Reshaping a minibinder against a DUF6388 family protein

A histidine sits on one helix of the target, a DUF6388 family protein from Pantoea eucalypti, amid a site that mixes hydrophobic side chains with glutamates. The binder is a helical minibinder of 69 residues. All structures and binding effects here are inferred by computation, not observed in experiments.

Target sequence: MTKKELNYIELGIEEFKKHHPSLVEGLASRAKNEADSLGLGVQEYHEHLILNAYTDKLSKEGIQNILEYHVTKYEKNPVRAREVITEYHKGQADALGMSWEEYKILNRF

Starting binder: MEKYYEKLKEYYYNIIKNSNLSPEIIKFAKSLIDKEFDIAKKKELKLQELANKIEMIAVFPYLAEKRKQ

Predicted starting complex, target first:
Amino acid sequence: MTKKELNYIELGIEEFKKHHPSLVEGLASRAKNEADSLGLGVQEYHEHLILNAYTDKLSKEGIQNILEYHVTKYEKNPVRAREVITEYHKGQADALGMSWEEYKILNRF
Amino acid sequence: MEKYYEKLKEYYYNIIKNSNLSPEIIKFAKSLIDKEFDIAKKKELKLQELANKIEMIAVFPYLAEKRKQ
């Protein structure tokens, strides 16, 4: 994953935080109580708990590809959106040591 | 399929390992990745289902780096 791809996901996380302030605050209290026993910074653990909650929400909504969902939602230019999604998949193929043709067959792309 | 699980694991390990995170957070993130791979093997998850779970773990180091700047 690239910084560009992570920026799209970050937009989704920030929107989730804005729409769920009571949840975010409750997770901050949990992080304050738990982080020390895990050997973690409070702010870092809080962010992890938020990411877990957001991941669970996306799973319950039936999101099949998190990156494609975020690019489609936040990239207003559809040509650019398709380019970002294609680059993501080519990057995954490379990381897996898979040819582009093999990747397309396995993932029905 | 199992060879691709190991390659995904190595890919995300390298992202976490090469981050500016503390050793404690790296260890925690790697343990989360291990847990997800064990679940995926047991349930025979598709590669994309596993990638979805692991990608959110990889977002964690990125956000931590950004907040330090």

Each trial makes one or two replacements in the incumbent, the best design so far, and is judged against it.

Trial 1 puts Y11K on the binder, and predicted affinity rises. In the first helix, Tyr11 packs against target Ala95 and hydrogen bonds to the backbone of target Met1. Lysine keeps the packing and bonds to target Gln92 instead, a partner that may suit its flexible, amine-tipped chain. This variant becomes the incumbent.

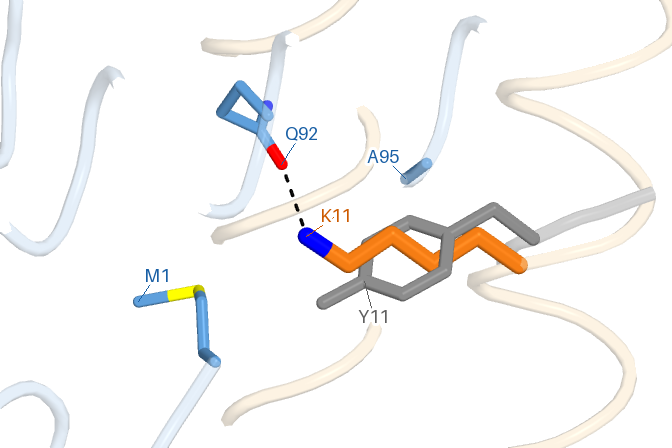
Y11K near target Met1, Gln92 and Ala95, with the old side chain gray, the new one orange and target residues blue. Dashes in these pictures mark polar contacts in a single prediction; a bond that most other predictions lack is treated as absent in the text.

In trial 2, L63I leaves predicted affinity about as it is. Binder Leu63, in the third helix, lies against target Glu10, Glu47 and Leu51. Isoleucine loses Leu51, while binder Arg67 gains a salt bridge to target Glu14 but nears the like-charged Lys17. These changes may cancel, and leucine stays.

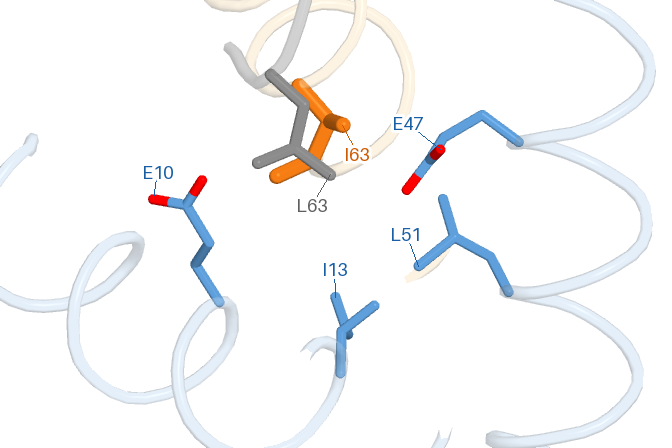
L63I with target Glu10, Ile13, Glu47 and Leu51.

The computed effect of Y62W in trial 3 is neutral. Binder Tyr62 rests on target Lys3 and Leu6 and hydrogen bonds to Asn7. With tryptophan the binder shifts, and the larger ring meets target Glu44 and His48 instead. The new arrangement offers no clear advantage, so tyrosine remains.

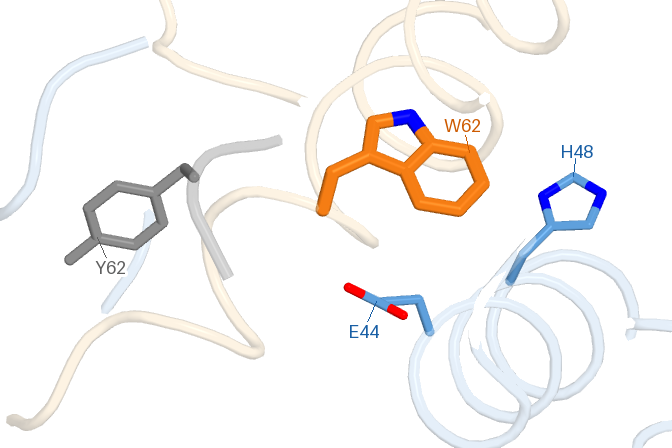
Y62W with target Glu44 and His48, the old binder overlaid on the new pose.

If the binder takes on V59A, as in trial 4, its engagement will likely be preserved. Val59, in the third helix, contacts target Leu6 and Ile9, whereas alanine only grazes Met1 and Leu6. Valine's packing apparently contributes little, and the incumbent stands.

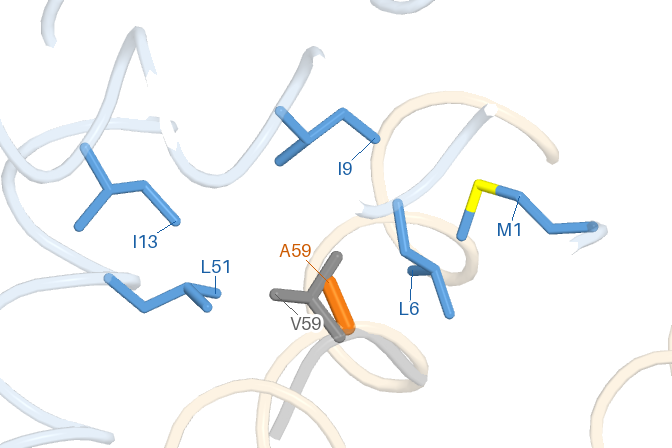
V59A with target Met1, Leu6, Ile9, Ile13 and Leu51.

Trial 5 introduces R67P, and predicted affinity falls. Near the end of the third helix, Arg67 forms a salt bridge with target Glu47. Proline makes no lasting contact, and binder Leu63 also loses Glu47. Both the missing charge and proline's tendency to disrupt helices could contribute.

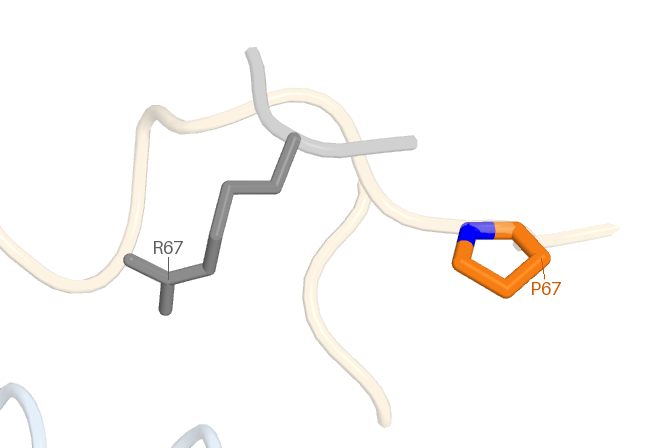
R67P, with the old binder overlaid on the new pose and no target residue near enough to draw.

Trial 6 pairs L32F with M56W, which greatly weakens predicted affinity. Leu32, in the second helix, touches target His48, but phenylalanine does not settle against the target. Met56, in the third helix, lies among target Ile9, Tyr54, Thr55 and Ile66, and tryptophan adds Ile13, Leu51 and Leu58. Meanwhile, binder Gln48 loses its hydrogen bond to target Asn65. Extra bulk may disturb the fit, though neither replacement can be blamed alone.

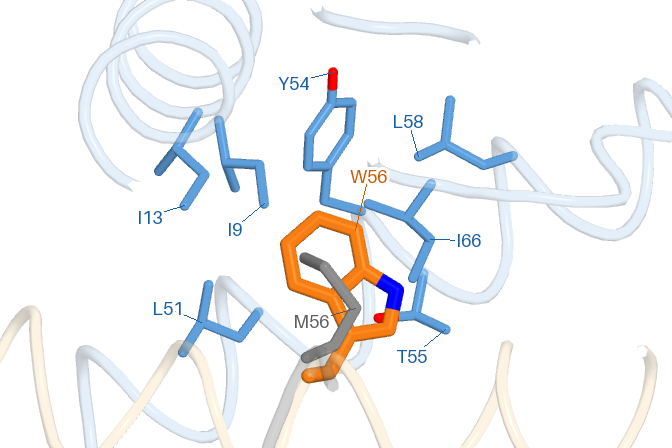
M56W with target Ile9, Ile13, Leu51, Tyr54, Thr55, Leu58 and Ile66.

In trial 7, the modelled effect of N52K is detrimental. Asn52, in the third helix, hydrogen bonds to the backbone of target Gln64 and Ile66. Lysine bonds to the backbone of Ile63 instead, and binder Gln48 parts from target Asn65. A compact amide, able to both donate and accept hydrogen bonds, seems better matched to this stretch of backbone.

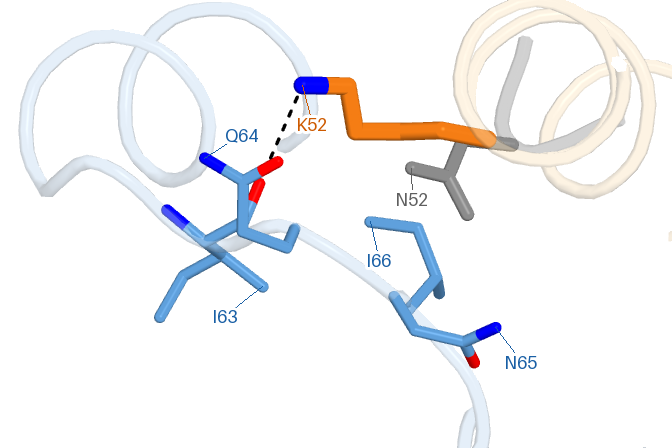
N52K with target Ile63, Gln64, Asn65 and Ile66.

With F28L and E55L together in trial 8, engagement will likely be impaired. Phe28, in the second helix, spans target Leu40, Tyr45 and His48, while leucine reaches only Leu40. At binder position 55, leucine gives up glutamate's hydrogen bonds to target Tyr88 and Gln92 and gains packing on Ile9 and Ile66. Either loss could explain the result.

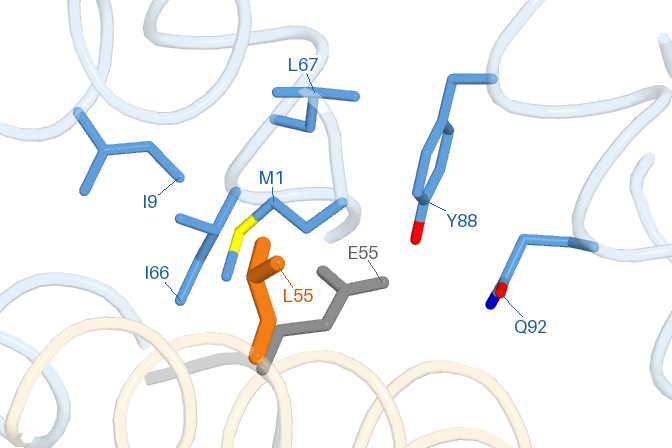
E55L with target Met1, Ile9, Ile66, Leu67, Tyr88 and Gln92.

Trial 9 places L47K on the binder, and predicted affinity drops sharply. Leu47, early in the third helix, only skims target Leu96, Met98 and Leu106, and lysine merely brushes Asn107. Elsewhere, binder Tyr4, Leu8 and Gln48 lose contacts with target Glu102, Leu96 and Asn65, respectively, although other contacts form. A charge in this hydrophobic neighborhood may unsettle how the helices sit.

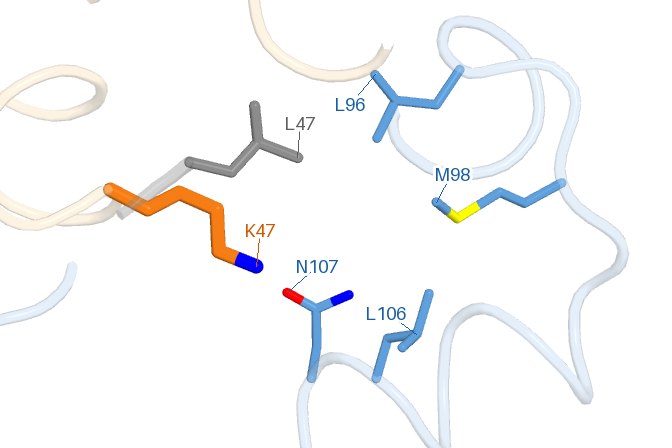
L47K with target Leu96, Met98, Leu106 and Asn107.

In trial 10, L8W with M56T weakens predicted affinity severely. Tryptophan at binder position 8 touches target Leu96, as leucine does. The short, polar Thr56 keeps target Thr55 and finds Leu51, but abandons Ile9, Tyr54 and Ile66. Binder Lys11 also loses its bond to target Gln92. An underfilled hydrophobic patch is a plausible cause, but the two effects cannot be separated.

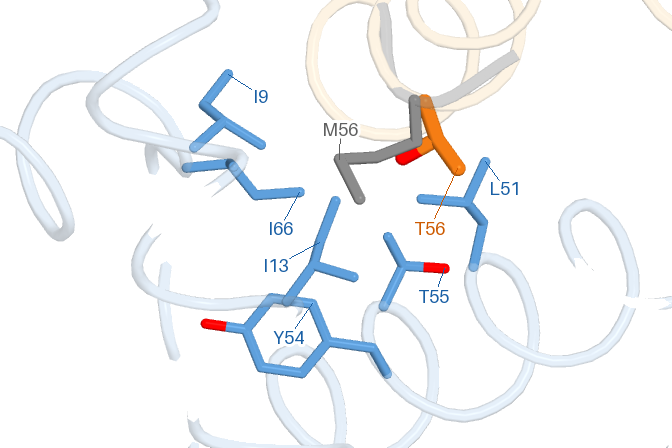
M56T with target Ile9, Ile13, Leu51, Tyr54, Thr55 and Ile66.

The predicted effect of N52H in trial 11 is unfavorable. Histidine retains asparagine's bonds to the target backbone at Gln64 and Ile66. However, binder Leu32 leaves target His48 and, as with lysine here, binder Gln48 leaves target Asn65. Larger side chains at position 52 may therefore displace their neighbors even when they bond well themselves.

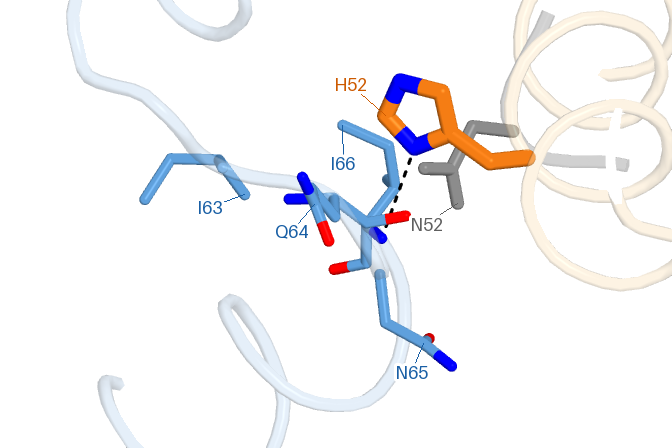
N52H with target Ile63, Gln64, Asn65 and Ile66.

Given Y4L in trial 12, the binder is expected to engage about as well as before. Leucine keeps tyrosine's packing on target Leu96 and Met98 but cannot hydrogen bond to Glu102. That bond looks dispensable, or is perhaps offset by a new one from binder Lys7 to the Leu96 backbone. Tyrosine is retained.

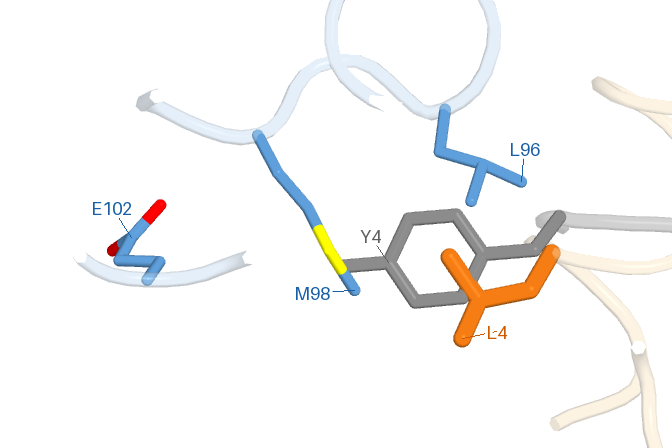
Y4L with target Leu96, Met98 and Glu102.

Trial 13 tests K7E, and computed affinity decreases. Both side chains at this first-helix position lie against target Leu96, though binder Leu63 loses target Glu47 in the variant. The local contacts do not explain the decline.

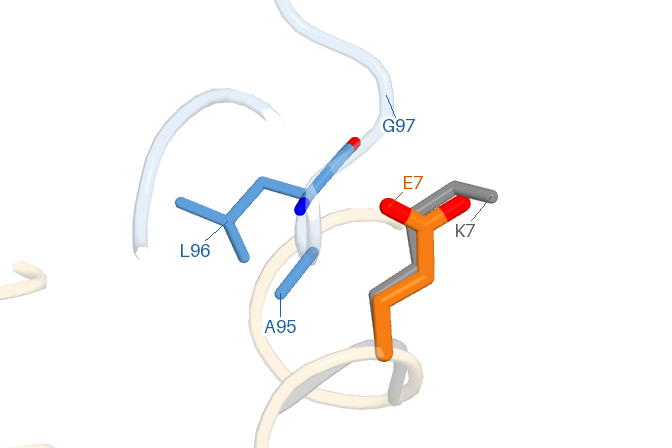
K7E with target Ala95, Leu96 and Gly97.

In trial 14, F28I weakens predicted affinity. Like leucine earlier, isoleucine holds target Leu40 but misses Tyr45 and His48. With the position now changed alone, the result suggests that a broad aromatic ring is needed to span all three.

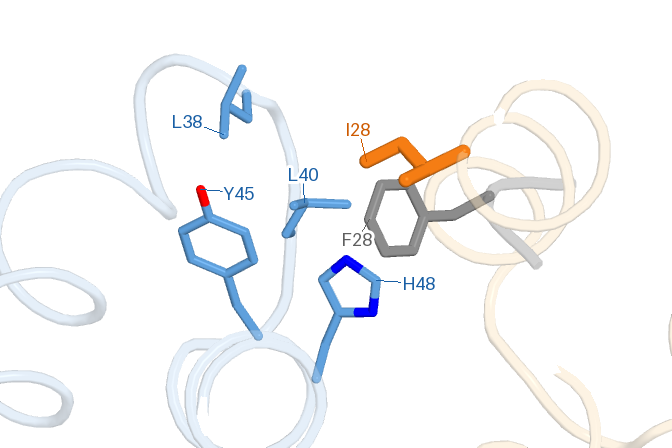
F28I with target Leu38, Leu40, Tyr45 and His48.

The computed effect of K7I in trial 15 is detrimental. Isoleucine still touches target Leu96, but binder Lys11 loses its packing on target Ala95. Since an acidic and a hydrophobic substitute both fall short, lysine's length or positive charge may matter.

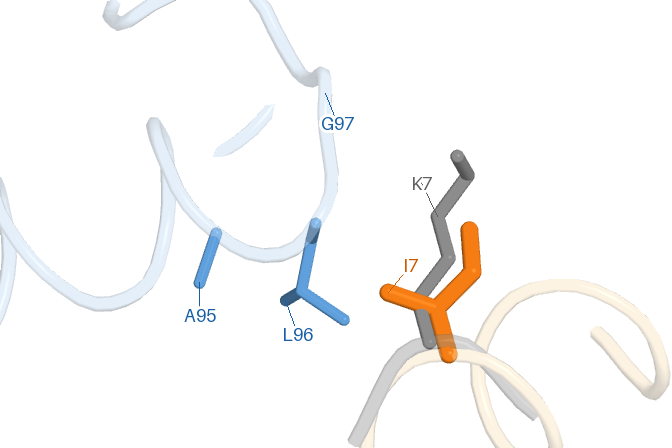
K7I with target Ala95, Leu96 and Gly97.

If the binder takes on M56L, in trial 16, engagement will likely suffer. Leucine keeps target Thr55 and Ile66 but loses Ile9 and Tyr54. Methionine's long, unbranched chain probably fits this patch in a way that hydrophobicity alone cannot supply.

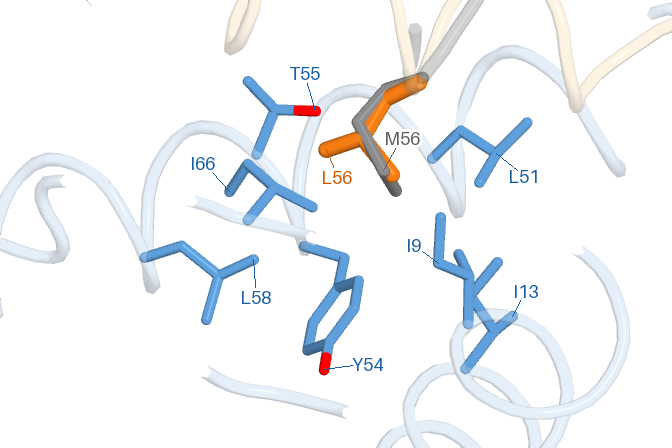
M56L with target Ile9, Ile13, Leu51, Tyr54, Thr55, Leu58 and Ile66.

Trial 17 brings V59M to the binder, and predicted affinity increases. Methionine keeps valine's contacts with target Leu6 and Ile9 and extends to Glu10, Ile13 and Leu51, although binder Met56 loses target Tyr54. Alanine's neutral result fits this picture: both small side chains seem to leave space that a longer one can fill. This variant becomes the incumbent.

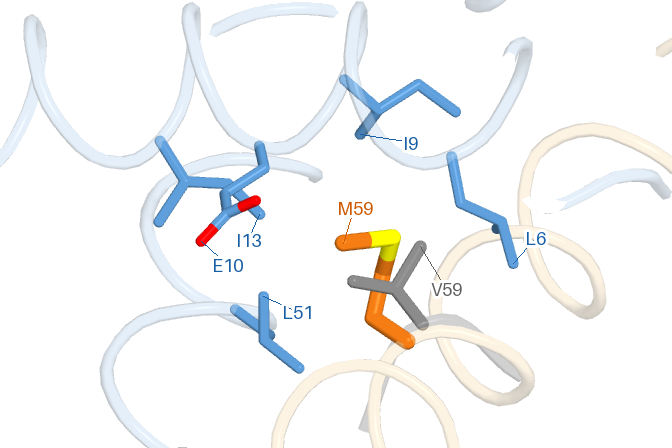
V59M with target Leu6, Ile9, Glu10, Ile13 and Leu51.

In trial 18, E10K with F60L improves predicted affinity. Binder position 10 has no stable target contact with either charge. Leu60, in the third helix, keeps phenylalanine's contacts with target His48 and Leu51 and adds Glu47. Elsewhere, binder Ser22 gains a hydrogen bond to target Glu44, and binder Met56 recovers target Tyr54. Closer seating or a better charge balance could be responsible, and both replacements are carried forward without separate credit.

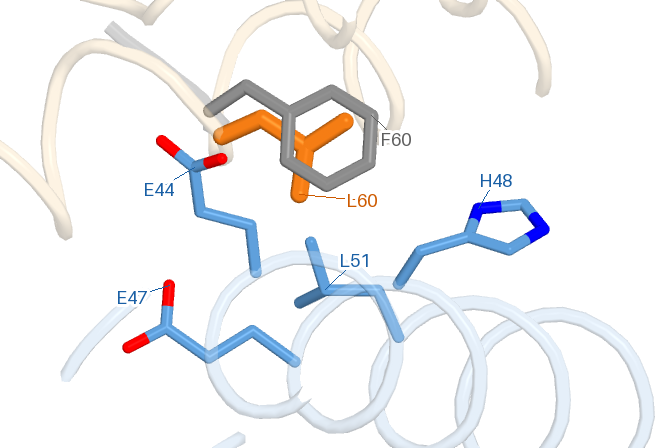
F60L with target Glu44, Glu47, His48 and Leu51.

The best design overall carries E10K, Y11K, V59M and F60L. It is predicted to bind far better than the starting binder, with a confidently modelled interface.

Final binder: MEKYYEKLKKKYYNIIKNSNLSPEIIKFAKSLIDKEFDIAKKKELKLQELANKIEMIAMLPYLAEKRKQ

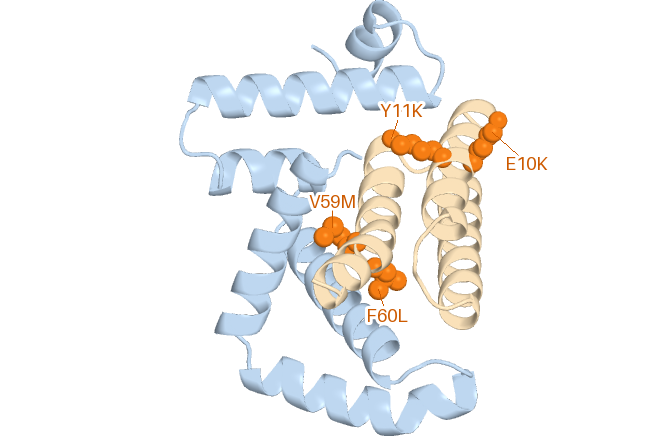
The final complex, with the target pale blue, the binder pale orange and side chains that differ from the start as orange spheres.

For this target, the predictions favor long, flexible methionines at binder positions 56 and 59, covering the hydrophobic surface around target Ile9 and Ile13. They favor an aromatic Phe28 across target Leu40, Tyr45 and His48, and accommodate Leu60 against target His48 and Leu51, the latter tested only alongside Lys10. Around this core they prefer a compact Asn52 bonded to the target backbone, Gln48 within reach of target Asn65, and Arg67 paired with target Glu47. In the binder's first helix, they favor Lys7 and Lys11 along target Leu96 and Ala95, although the bond from Lys11 to target Gln92 is absent from the final model.

Binder positions 4, 62 and 63 tolerate the similar side chains tried. The predictions argue against branched replacements at 28 or 56, larger residues at 52, proline at 67, and lysine in place of Leu47, which seems to matter despite having little direct contact with the target.